# Mutating a minibinder against an antibiotic biosynthesis monooxygenase

The target is an antibiotic biosynthesis monooxygenase from Hyphomicrobiales.

Target sequence: MTEALEIVTFRLKPGKTAGFAAAFAAANEPVSDWLRRQPGFLSRHLAERGNSWIDVVRWQSREDAQAAAEKIMAEIGDYAAFQAIDPESIDMSHALVIASA

Starting binder: SLEELRRQARRMVRKIREFLEAARRAGGSREALRRVKRAFRRVLLEEARHVDPDLAEVYEFFADPVDQVKSYADAREYARQLVRAIDRVIRGRE

All structures and changes in binding described here are predictions, not measurements.

## Mutant 1

Changing the binder's A to V at position 23 and R to Y at position 88 greatly improves the modelled interface. Y88 trades a salt bridge with target E29 for packing against A25, A26 and E29, and the binder shifts. A flat ring may suit these alanines, but V23, despite having no steady target contact, could also contribute. This mutant becomes the current lead.

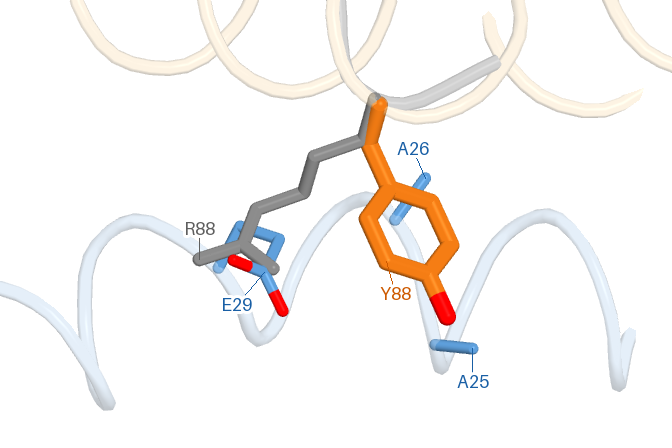
R (gray) to Y (orange) at position 88 beside target A25, A26 and E29 (blue), with the old binder overlaid on the new pose. Each close-up shows one of several predicted models, with close polar atoms joined by dashes; the description keeps to bonds found in a majority of the models.

## Mutant 2

With F to L at position 62 and Q to M at position 68, the design scores far below the current lead. Binder F62 had rested on target A27 and A80, and Q68 on target Q83. No reliable binding arrangement emerges, possibly because leucine cannot replace the ring's broad surface.

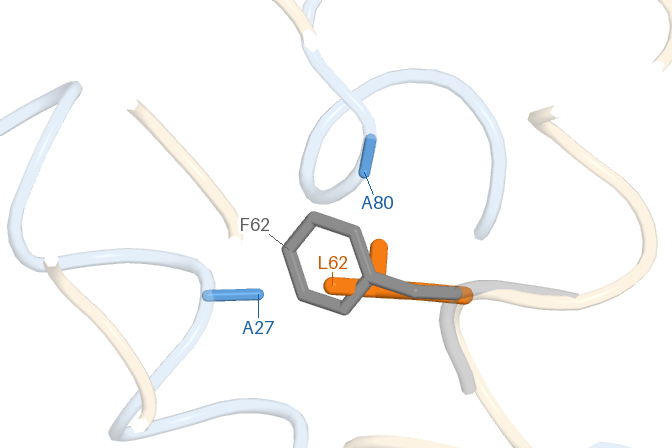
F to L at position 62, overlaid on the earlier pose near target A27 and A80.

## Mutant 3

This mutant combines E to Q at position 60, P to A at position 65 and Y to R at position 88, and is predicted to bind far worse. The binder shifts, Q60 loses target F20, and A65 only grazes target A80. R88 regains its salt bridge to target E29, apparently too little compensation for the lost packing.

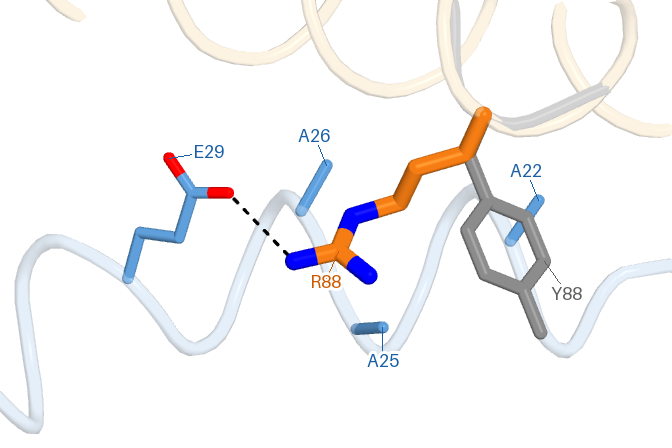
Y to R at position 88 near target A22, A25 and E29, with the old binder overlaid on the new pose.

## Mutant 4

Mutating P to Y at position 65 makes the modelled interaction much weaker. Tyrosine keeps proline's contact with target A80 and adds packing and backbone hydrogen bonds to Q83 and A84. However, binder E57 loses its hold on target A23, suggesting that local gains can carry costs elsewhere.

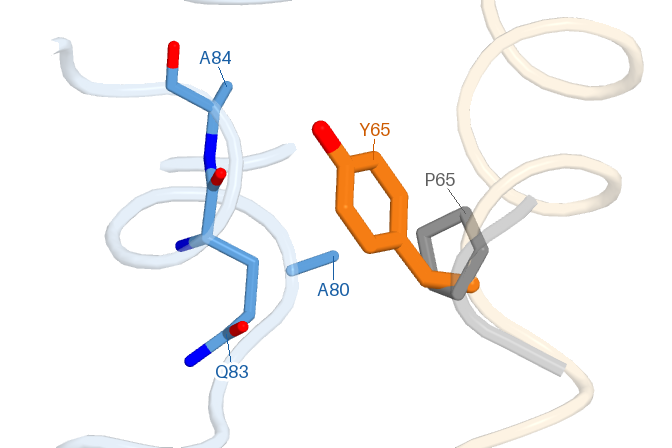
P to Y at position 65, with target A80, Q83 and A84.

## Mutant 5

The mutation F to W at position 62 underperforms in silico. Both rings lie against target A27 and A80, so the contacts do not explain the decline.

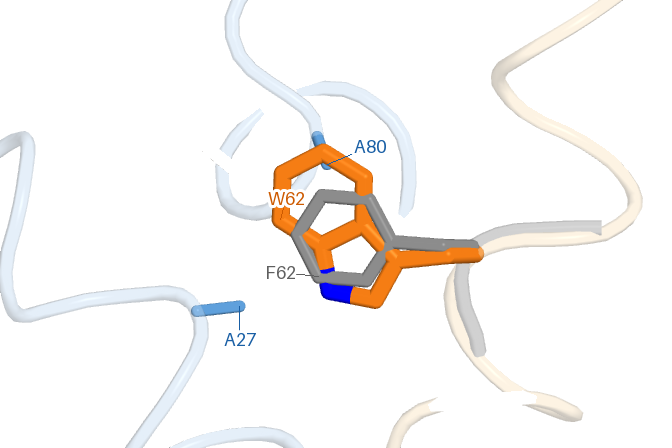
F to W at position 62, with target A27 and A80.

## Mutant 6

After F to I at position 61 and Y to N at position 88, the modelled interface deteriorates sharply. Binder F61 had nestled among target F20, F24 and several alanines, while Y88 covered target A25, A26 and E29. The binder's placement becomes uncertain, plausibly because smaller side chains cover these surfaces poorly.

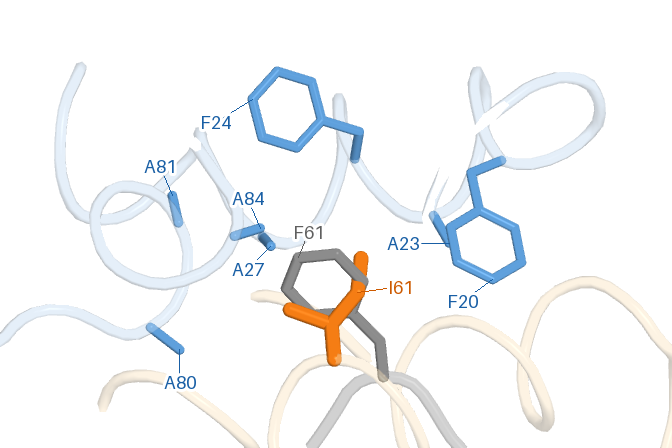
F to I at position 61, with target F20, F24 and neighboring alanines.

## Mutant 7

Pairing E to D at position 57 with F to Y at position 61 scores far below the current lead, and yields no dependable complex. Aspartate may be too short for E57's hydrogen bonds to the target backbone at A22 and A23. Tyrosine, meanwhile, would bring a polar hydroxyl into a hydrophobic patch.

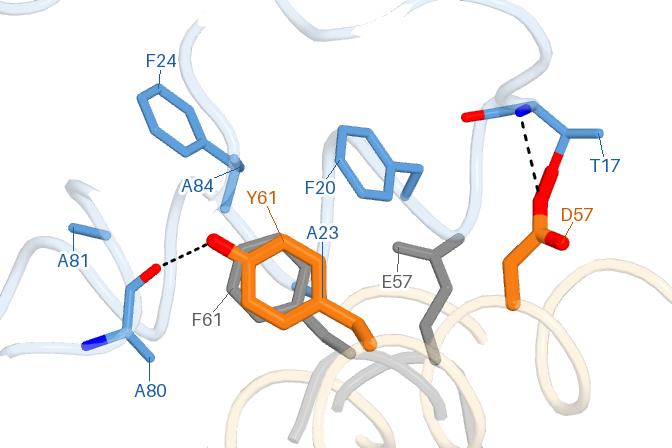
E to D at position 57 and F to Y at position 61, with target T17, F20, A23 and F24.

## Mutant 8

A single change, A to I at position 85, is predicted to bind far worse. The binder's alanine had sat against target A26, and the mutant cannot be placed with confidence. The helices probably approach too closely here for a branched side chain.

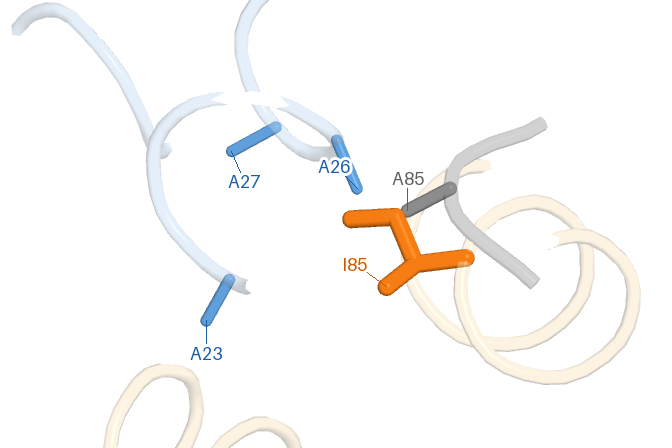
A to I at position 85, with target A23, A26 and A27.

## Mutant 9

Together, A to S at position 26, E to F at position 57 and Y to R at position 88 underperform heavily in silico. Binder S26 has no steady target contact, and R88 pairs with target E29. F57 still touches target G19 and F20, but cannot supply glutamate's hydrogen bonds, a likely cost.

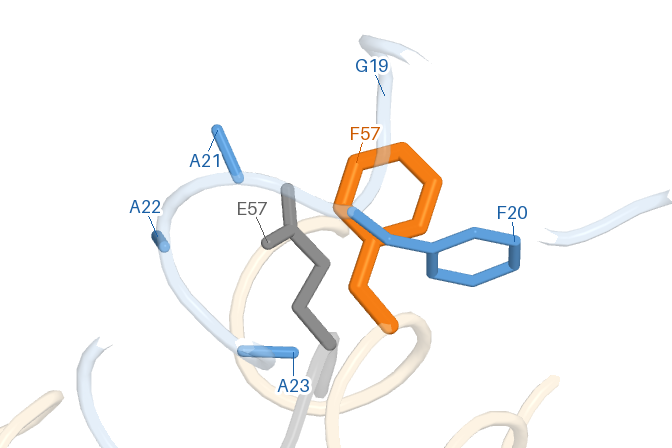
E to F at position 57, with target G19, F20, A22 and A23.

## Mutant 10

With Q to M at position 81, the modelled interaction gets stronger. Glutamine had touched target P30 and Y79 and hydrogen-bonded to the A80 backbone. Methionine lies against target A27 and P30, a nonpolar surface that plausibly suits its flexible, hydrophobic chain. The binder shifts, bringing its D54 to target T17 and A18. This becomes the current lead.

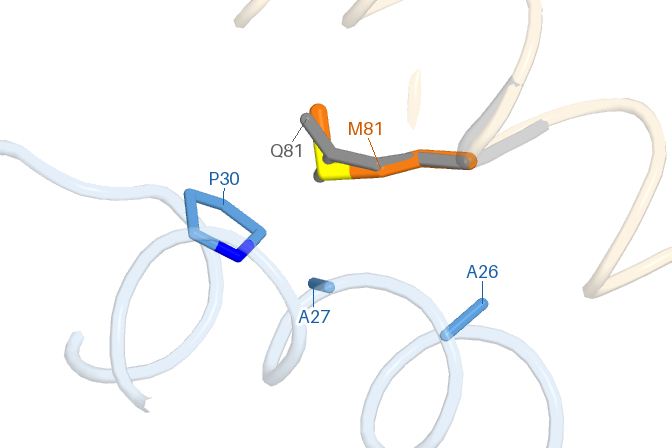
Q to M at position 81 near target A26, A27 and P30, with the old binder overlaid on the new pose.

## Mutant 11

Combining P to Y at position 65, E to R at position 77 and Y to R at position 88 outperforms the current lead in silico, and all three are carried forward. R77 rests on target P30 and removes a negative charge near target D33, probably easing repulsion. Y65 extends from target A80 to Q83, while R88 retains contact with target A22 and A25. The mutations at 65 and 88 appeared earlier in poorer mutants, so their value seems to depend on the pose or accompanying changes.

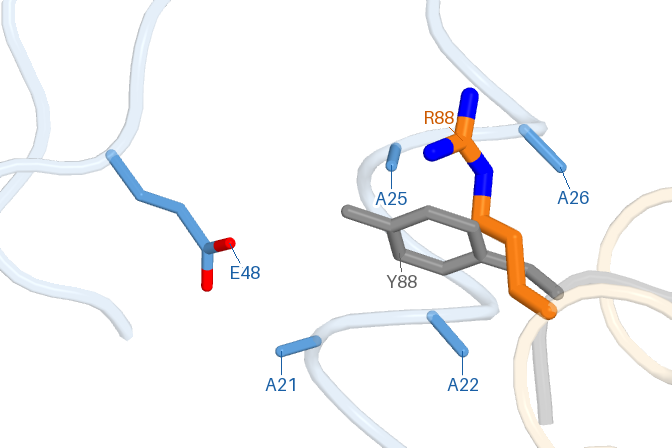
Y to R at position 88, with target A22, A25 and A26.

## Mutant 12

The modelled interface deteriorates greatly with R to L at position 80 and A to V at position 85. No convincing complex forms. Leucine cannot keep R80's salt bridge to target E29, and valine may crowd target A23, where A85 sat. Either could be responsible.

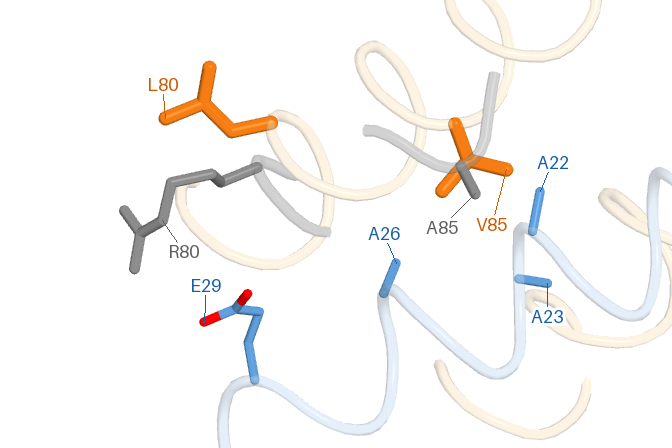
R to L at position 80 and A to V at position 85, with target A23, A26 and E29.

## Mutant 13

A design carrying F to W at position 61 and R to K at position 88 scores far below the current lead. W61 keeps most of phenylalanine's partners but loses target A80, and K88 still meets target A22 and A25. Such small differences explain little, though tryptophan may fit less snugly.

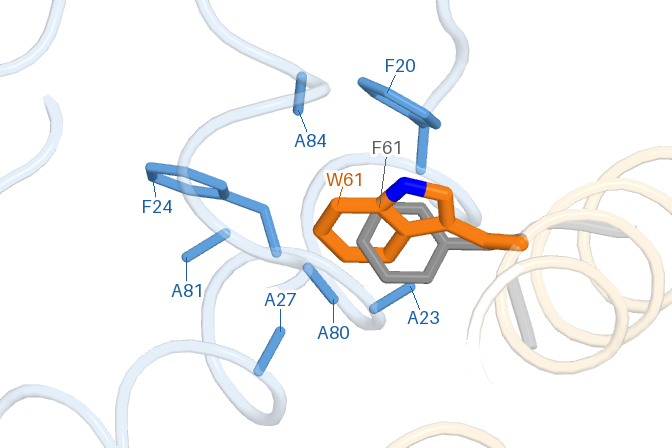
F to W at position 61, with target F20, F24, A80 and A84.

## Mutant 14

Introducing Y to R at position 65, R to W at position 77 and M to R at position 81 makes the modelled interaction far weaker. R65 loses target Q83, and W77 no longer steadily touches the target. R81 puts a charge against target A26, A27 and P30, where methionine is probably the better match.

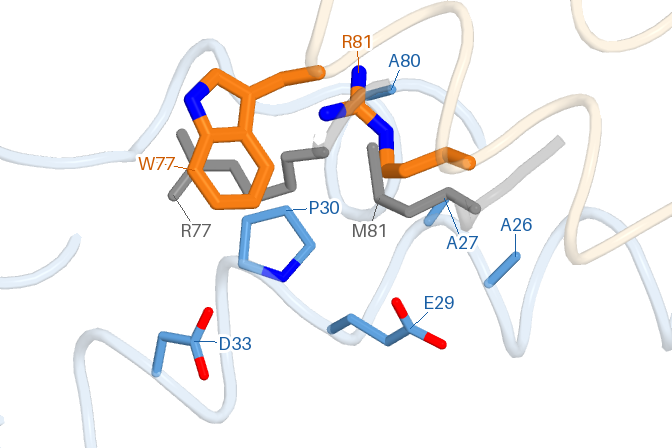
R to W at position 77 and M to R at position 81, with target A27, P30 and D33.

## Mutant 15

With E to K at position 57 and R to K at position 88, the binder is predicted to bind much worse and has no trustworthy placement. Its E57 had hydrogen-bonded to target T17 and lain beside target K16. Reversing the charge may both break those bonds and repel that lysine.

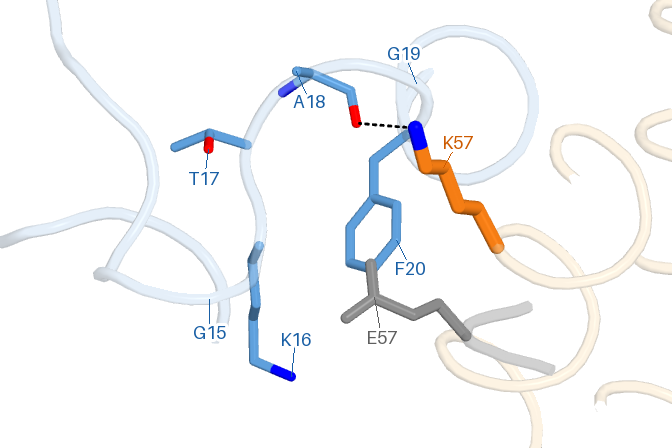
E to K at position 57, with target K16, T17 and G19.

## Mutant 16

The combination of R to L at position 84, A to K at position 85 and R to E at position 88 underperforms severely in silico, leaving the binding arrangement unresolved. Leucine cannot replace R84's salt bridge with target E29, lysine may crowd target A23, and glutamate could repel target E29.

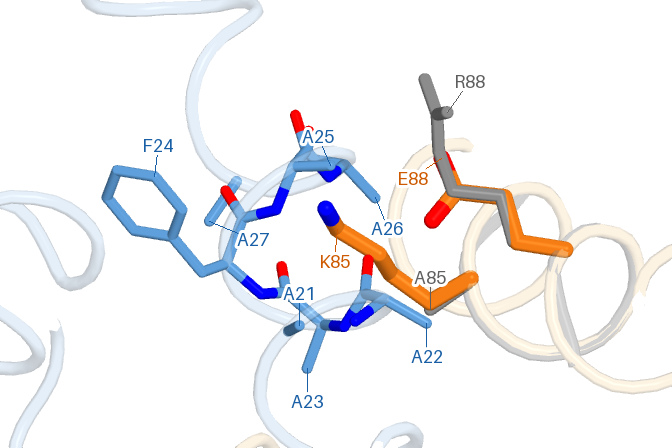
A to K at position 85 and R to E at position 88, overlaid on the earlier pose near target A22, A23 and A25.

## Mutant 17

This mutant has E to Q at position 57 and R to W at both positions 77 and 88, and scores below the current lead. Q57 keeps the backbone hydrogen bond to target T17 but loses the side-chain bond and contact with target K16. Both tryptophans touch more of the target than the arginines did, so broader contact alone seems insufficient.

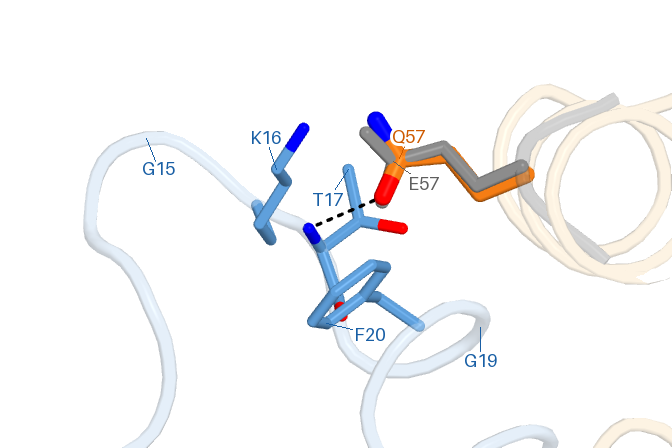
E to Q at position 57, with target K16, T17 and G19.

## Mutant 18

Changing F to Y at position 62 leaves predicted binding about the same. The ring stays on target A23 and adds hydrogen bonds to the backbone of A23 and A27, while binder A85 loses target A23. Gains and losses may cancel, and the mutation is not kept.

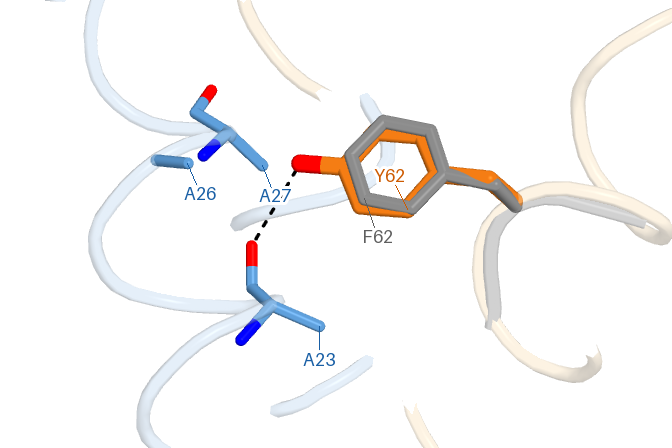
F to Y at position 62, with target A23, A26 and A27.

## What this target wants

The best design is mutant 11, predicted to bind far better than the start. It carries V23, Y65, R77 and M81, with position 88 back to arginine.

Final binder: SLEELRRQARRMVRKIREFLEAVRRAGGSREALRRVKRAFRRVLLEEARHVDPDLAEVYEFFADYVDQVKSYADARRYARMLVRAIDRVIRGRE

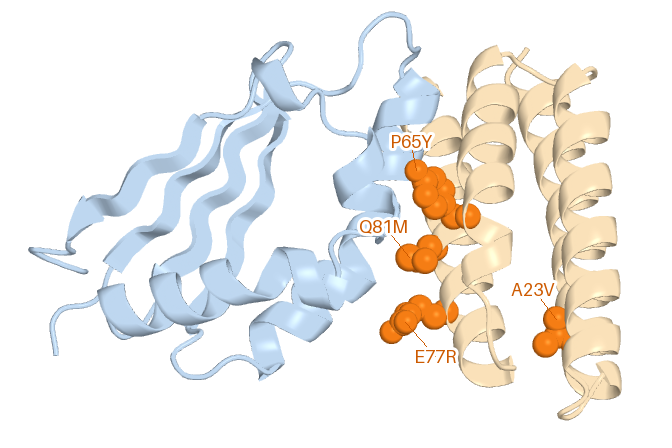
The final complex, with the target pale blue, the binder pale orange and side chains that differ from the start as orange spheres.

The predictions favor a closely fitted nonpolar center on the binder's third and fourth helices. Binder F61 sits among target F20, F24 and nearby alanines, M81 covers target A27 and P30, and small A85 lies against target A23. Position 62 accepts phenylalanine or tyrosine, while the choices at 65 and 88 appear to depend on context.

Around this center, they favor complementary polar groups: binder D54 and E57 hydrogen-bonding to target T17, binder R80 and R84 pairing with target E29, and arginine at position 77 in place of an acid near target D33.

They argue against enlarging binder A85 or placing tryptophan at 62. Replacing binder E57, F61, R80 or R84 also looks unfavorable, although each was changed only alongside other mutations.